# A minibinder for a TPM domain-containing protein

The target is a TPM domain-containing protein from Bacteria candidate phyla, possibly a single domain of it.

Target sequence: MKFSGLLLKESLKDESVLDSVKITKTEIWNNVKNAVENQPKNWTAIFFEFEGTEDEADIKAEIMSRALRGLWYLNFSGNEKIYVVFPDNKFYKYQKGDKEKRQEAIDYGLTIGIPQDQLDWGE

Starting binder: SKSPLMQVIETIEEKFGGDVEAFLEYLREKGLEVSEMLRRAIEVVVSLFEKNELKSGGRKDFFKLVLARFAEELREILRKLQ

Predicted starting complex, target first:
Amino acid sequence: MKFSGLLLKESLKDESVLDSVKITKTEIWNNVKNAVENQPKNWTAIFFEFEGTEDEADIKAEIMSRALRGLWYLNFSGNEKIYVVFPDNKFYKYQKGDKEKRQEAIDYGLTIGIPQDQLDWGE
Amino acid sequence: SKSPLMQVIETIEEKFGGDVEAFLEYLREKGLEVSEMLRRAIEVVVSLFEKNELKSGGRKDFFKLVLARFAEELREILRKLQ
Repeated sequence: MKFSGLLLKESLKDESVLDSVKITKTEIWNNVKNAVENQPKNWTAIFFEFEGTEDEADIKAEIMSRALRGLWYLNFSGNEKIYVVFPDNKFYKYQKGDKEKRQEAIDYGLTIGIPQDQLDWGE
Repeated sequence: SKSPLMQVIETIEEKFGGDVEAFLEYLREKGLEVSEMLRRAIEVVVSLFEKNELKSGGRKDFFKLVLARFAEELREILRKLQ
């Protein structure tokens, strides 16, 4: 199963997790309007893929969570499930289209200080 | 010399017949409780090893990721096996 996702290079305190993914596209997002005081104004968006089972994806989500700085998140998805990965050993896994679980992940991101307008991952 | 993760895989295969639960019970009897995420990772890499898939494609990268993430716990396991 192929998983594809998005992370910001500036969100990583341990960039070695990138060795485990295929980078498919890199974009520089300049003058990000919703960046907050603790975030730089220019972000490096890394679009990535990896192949594996759902068990492998669960393990990777845990490892990526440990590589994130605070106030950041990343996301990736497979065929049916969305992973939203927060710092400090926390991630959500839910069925695509599940609005209730999506809101739970948004609510969690808000509790740890991520601005609501950054909690806008695609499905 | 072999990595700690490969040594664990080979011990499970050679001394426990591929039975990860029996291996983990042995460790528990020796006073070592393996973390849940490491248990899941061991089950995955043992399965890949038995299918002869550890060295091919993106699974080599997954093996390295597990080894790096769990290096300290894996060394503790090896100490209990000595």

All structures and effects on binding described here are computed, and none has been measured.

## Helices 3 and 4 against target I59 and E62

The first variant makes the binder replacements M37Q, V44N, R59I and R69K, and it is far inferior to the starting design by the score. In that design, binder M37 and V44 of helix 3 both lie against target I59, while binder R59, in a loop, and R69, in helix 4, form salt bridges with target E56 and E62 respectively. The variant cannot be placed reliably on the target. Polar amides may be poor partners for an isoleucine, but the other replacements could share the blame.

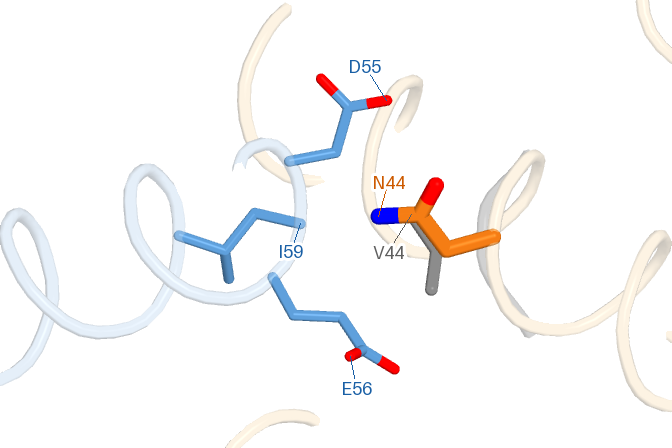
V44N overlaid on the earlier pose near target D55, E56 and I59, with the old side chain gray, the new one orange and target residues blue. These views use one predicted model apiece and draw its polar contacts as dashes; the text goes by what most predictions agree on, which may be fewer bonds.

A41H, V44S, F62L and R69A together also underperform badly in silico. They shrink binder V44 and F62, which both cover target E56 and I59, remove the salt bridge to target E62, and enlarge an alanine that only grazes target I59. No dependable complex emerges to show which change matters, and the starting design remains the incumbent, the best so far.

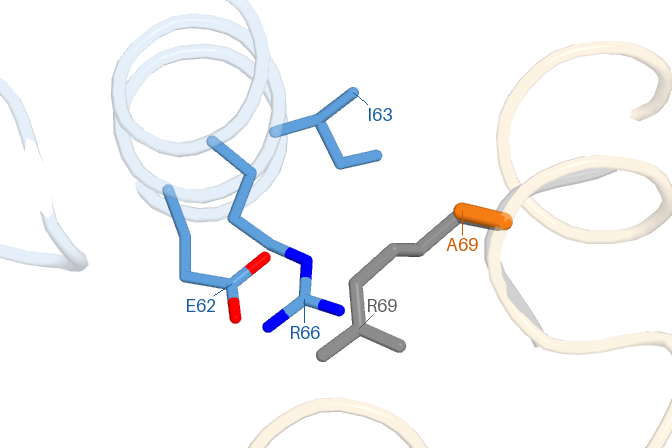
R69A overlaid on the earlier pose, with target E62, I63 and R66.

M37Y alone is expected to help greatly. The tyrosine keeps the methionine's contacts with target I59 and E62. Nearby, binder R40 and A41 settle against target I59, although R40 gives up its salt bridge to target D55. Fuller coverage of the isoleucine plausibly outweighs the lost ion pair, and this variant becomes the incumbent.

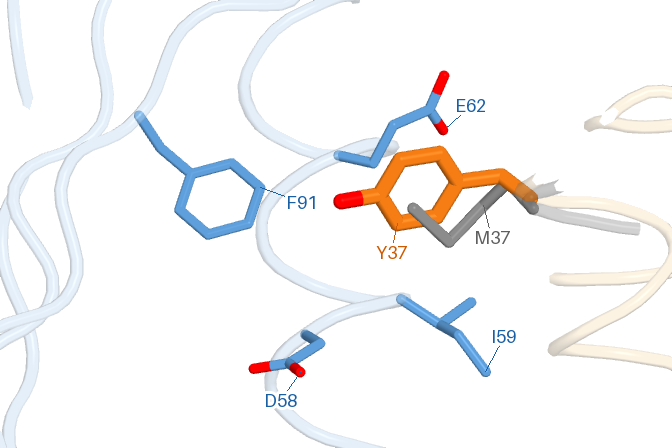
M37Y among target D58, I59, E62 and F91.

## Helix 4 and the surface around target I63

With L5F, Y37E, K60L and L65D, the design falls far below the incumbent by the score. Binder L5 and K60 have no lasting contact with the target, but Y37 rests on target I59 and E62, and L65 sits among target V17, S20, K60 and I63. The variant's position is uncertain. A likely cause is the two new carboxylates, since a charged group must shed tightly held water to lie against a nonpolar surface.

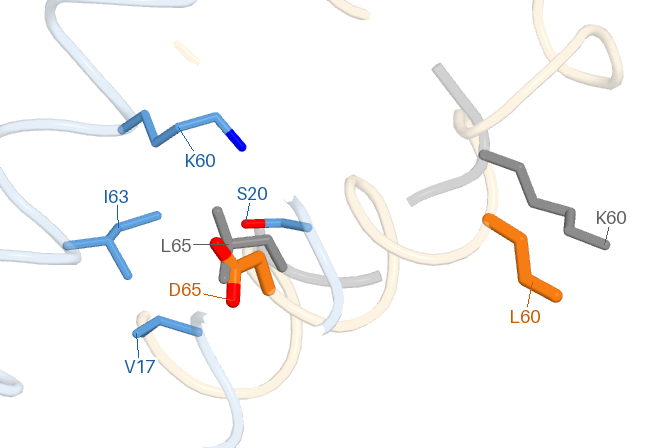
L65D and K60L overlaid on the earlier pose, with target V17, S20, K60 and I63.

The single replacement R69W is expected to hurt. The arginine pairs with target E62 and touches target I63 and R66, despite the like charge of the latter. Tryptophan spreads across target D14, I63, R66 and A67, and binder F70 joins it on I63 and R66. However, the salt bridge disappears and binder V44 leaves target I59. In this setting the broader contact apparently fails to repay those losses.

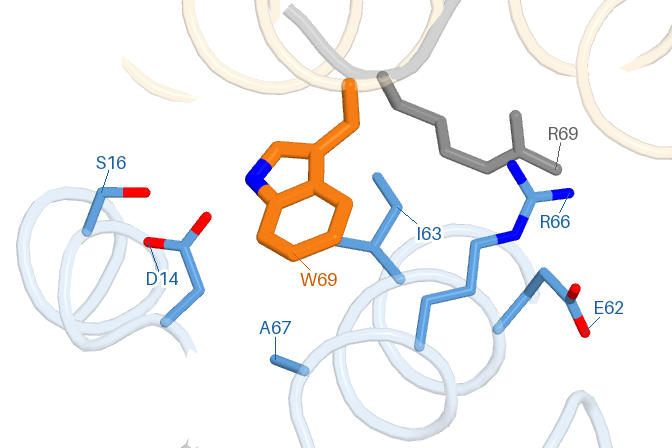
R69W beside target D14, E62, I63, R66 and A67.

## The loop and its neighbours at target E56

A variant carrying L48F, R59A, D61N and F70Y underperforms the incumbent in silico. Alanine at binder position 59 loses both the packing and the salt bridge with target E56. Binder positions 48 and 61 stay at the fringe of the interface, and Y70 gains a hydrogen bond to target E62. Elsewhere, binder Y37 reaches target D58 and R40 regains target D55, while V44 slips off target I59. The lost loop contact is a reasonable suspect, though it is not tested alone.

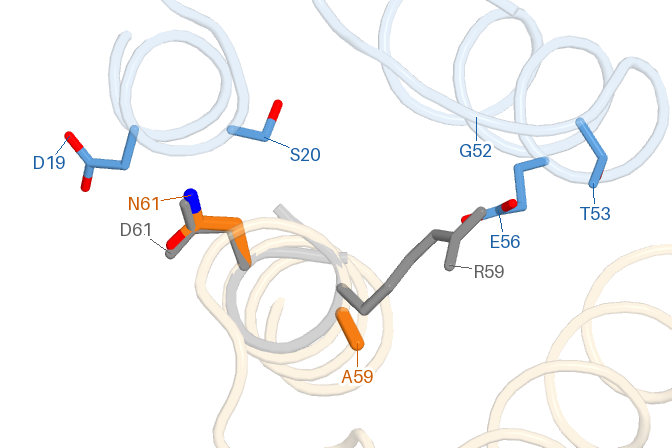
R59A and D61N near target D19, S20, G52, T53 and E56.

V44D, on its own, is expected to hurt severely. The valine lies against target E56 and I59, whereas the aspartate variant finds no convincing placement. This replacement puts a negative charge beside both a glutamate and a hydrocarbon side chain, so repulsion and the cost of losing water probably act together.

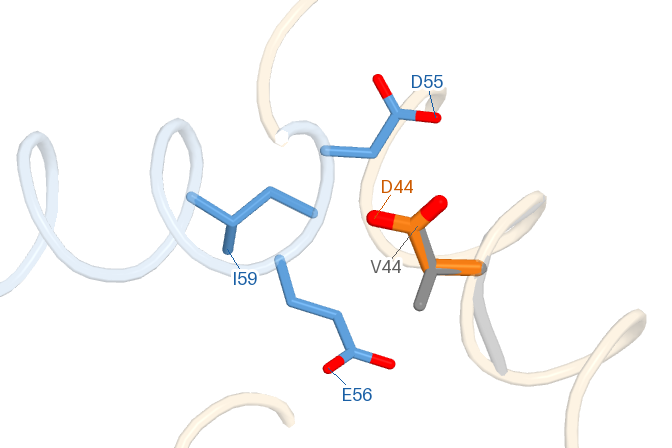
V44D overlaid on the earlier pose, with target D55, E56 and I59.

The combination of R59Q, D61E, F62I and L65H is much inferior by the score. It removes the charge that pairs with target E56 and the ring that covers target E56 and I59. It also lengthens a peripheral acid and puts a polar imidazole where leucine meets target I63. The modelled complex is too uncertain to reveal new contacts or to separate these effects.

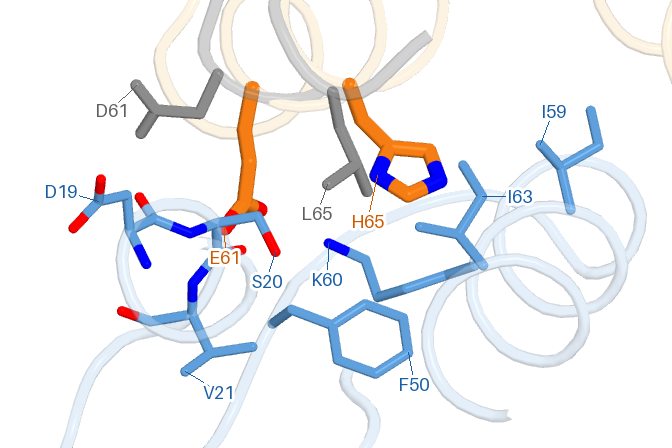
L65H and D61E overlaid on the earlier pose, with target D19, S20, F50, K60 and I63.

V44I, R59H and R69W together outperform the incumbent in silico. Binder I44 lies against target D55 and E56, where valine touched E56 and I59, and H59 holds target E56 through a hydrogen bond in place of the salt bridge. Binder W69 again spans target D14, I63, R66 and A67, with F70 alongside. Binder R40 and A41 lose their packing on target I59, as does L65 on target V17.

Because R69W alone is unfavourable, V44I, R59H or both must tip the balance, although the contacts do not show how. All three replacements join Y37 in the new incumbent.

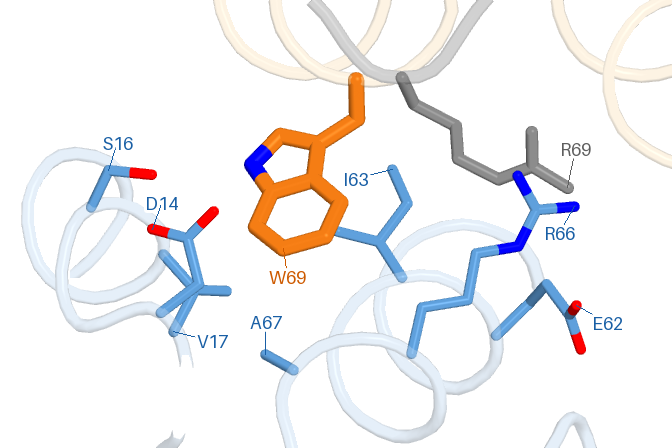
R69W with target D14, V17, I63, R66 and A67.

## The centre and margins of the two-helix face

Y37E, R40E, H59A and W69R are jointly expected to hurt a great deal. In the incumbent, binder Y37 touches target I59, E62 and F91, and R40 pairs with target D58. Glutamates at these positions would face an already acidic helix, which suggests repulsion. The histidine that bonds to target E56 and the broad tryptophan ring are also removed, and no trustworthy arrangement is predicted.

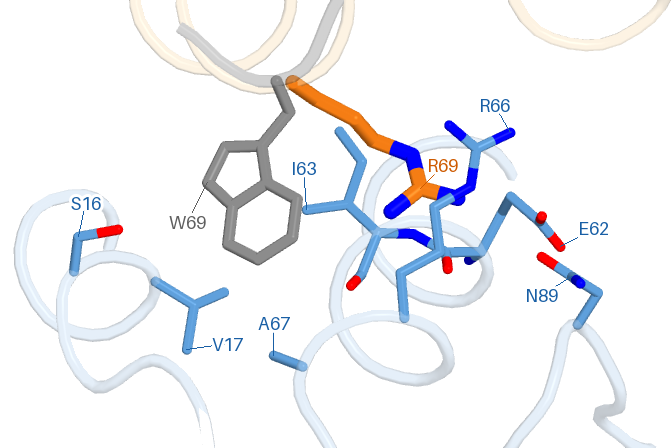
W69R overlaid on the earlier pose, with target V17, E62, I63, R66 and A67.

K51R leaves the design about level by the score. Neither lysine nor arginine at this helix 3 position keeps contact with the target, and the charge is conserved. The incumbent stays as it is.

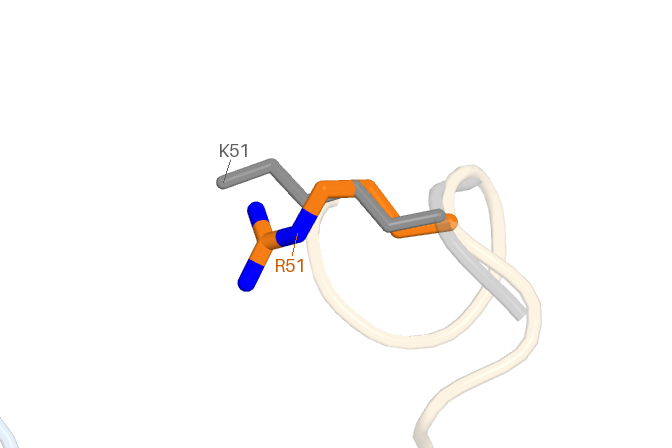
K51R, with no target residue near enough to draw.

The variant with Y37E, L65V, W69R and F70Y underperforms by a wide margin in silico. Binder L65, W69 and F70 all touch target I63 in the incumbent, so this patch is reworked just as an acid is introduced near target E62. Either disturbance could be responsible, and the new contacts cannot be assigned with confidence.

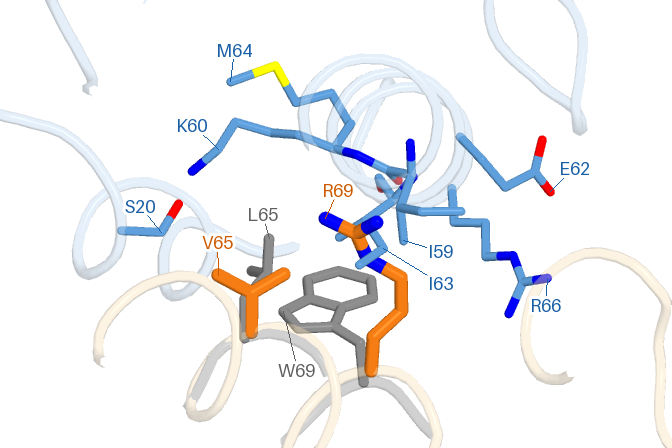
W69R and L65V overlaid on the earlier pose, with target S20, K60, E62, I63 and R66.

R40N, A41N and W69Y yield a design that is far inferior by the score. Binder position 40 loses the charge that pairs with target D58, position 41 becomes larger and polar near target I59, and position 69 offers a smaller ring to the patch around target I63. With no reliable geometry for the variant, tyrosine cannot be judged apart from the two asparagines.

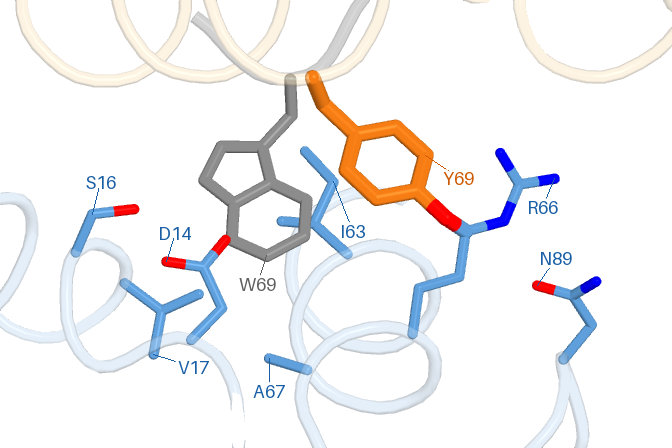
W69Y near target D14, V17, I63, R66 and A67.

Taken together, Y37F, R40Y and F62P are expected to hurt heavily. The first removes only a hydroxyl, but the second forfeits the salt bridge to target D58, and the third takes a ring away from target E56 and I59. Proline also lacks the backbone hydrogen that helices use for bonding, so it may distort binder helix 4. That remains an inference, as the prediction settles on no clear complex.

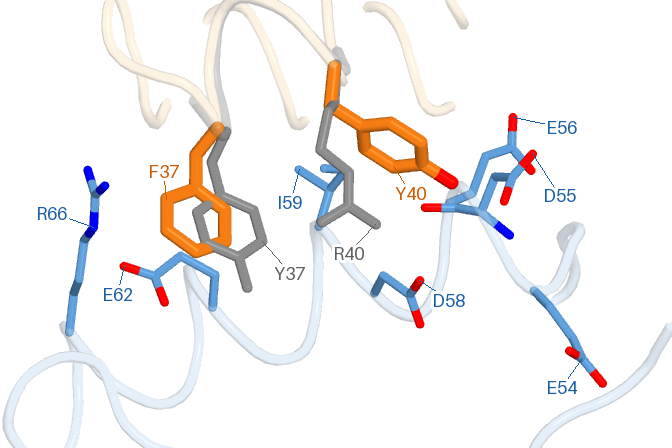
Y37F and R40Y overlaid on the earlier pose, with target D55, D58, I59 and E62.

## Side chains over target I63 and I59

L65Q by itself strongly underperforms in silico. Glutamine keeps the leucine's contacts with target S20, K60 and I63, and even adds hydrogen bonds to S20 and K60, so the contacts alone do not explain the result. Probably those bonds only replace ones the amide would make with water, while the hydrophobic benefit of leucine is lost.

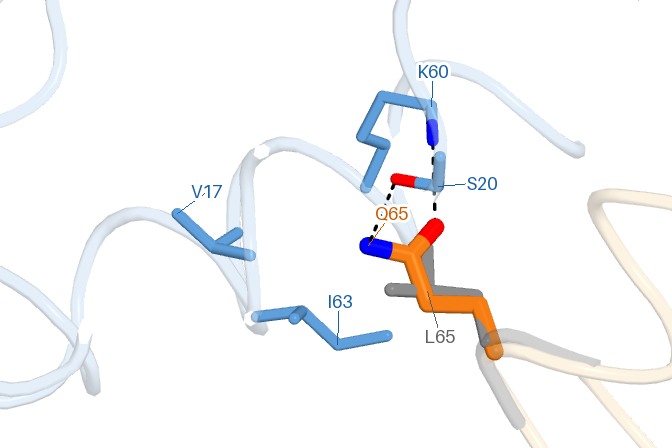
L65Q among target V17, S20, K60 and I63.

The variant combining Y37L, K51R, F62Y and L67D is superior to the incumbent by the score. Binder L37 retains target I59 and E62 and exchanges target F91 for R66. Binder Y62 preserves the ring contact with target E56 and I59, while binder R51 and D67 make no steady contact.

Around them, binder R40 moves its salt bridge from target D58 to E62, and both R40 and I44 come to rest on target I59. Binder I44 releases target E56, and F70 releases target I63. Renewed coverage of target I59 recalls the M37Y result and may explain the gain, but no single replacement can be credited. All four are kept.

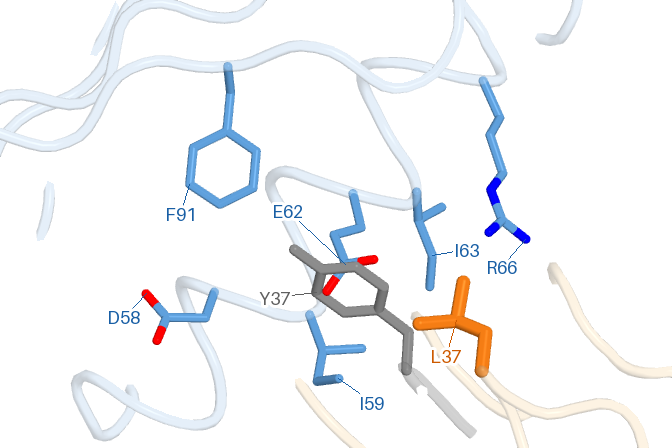
Y37L with target I59, E62, R66 and F91.

## The interface as a whole

This last variant is the best overall. It is far superior to the starting design by the score, and its interface is predicted with confidence. Relative to the start, it carries M37L, V44I, K51R, R59H, F62Y, L67D and R69W.

Final binder: SKSPLMQVIETIEEKFGGDVEAFLEYLREKGLEVSELLRRAIEIVVSLFERNELKSGGHKDYFKLVDAWFAEELREILRKLQ

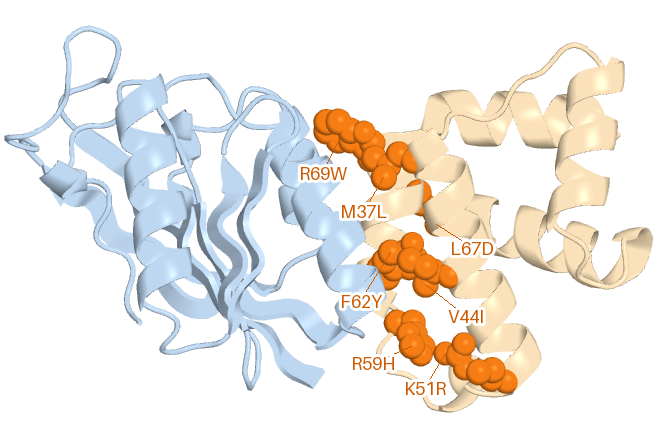
The final complex, with the target pale blue, the binder pale orange and side chains that differ from the start as orange spheres.

The predictions favor a binder that covers target I59 and I63 with nonpolar surface and meets the neighbouring acids with positive or hydrogen-bonding groups. Over target I59, this means leucine or tyrosine at binder position 37, valine or isoleucine at 44, and an aromatic ring at 62. Over target I63, it means leucine at binder position 65, with tryptophan at 69 favored only in the company of I44 and H59.

At the edges, the favored designs keep binder R40 near the target's acids and offer target E56 a histidine or arginine from position 59. In the final model, binder D61 touches target S20 and F50 and hydrogen bonds to the backbone of target E51, while binder K64 rests on target D19 and S20.

The clearest things to avoid are aspartate at binder position 44 and glutamine at 65, each predicted to be very costly alone. Acids at 37 or 40 and loss of the ring at 62 also look unfavourable, although that evidence comes only from combined replacements.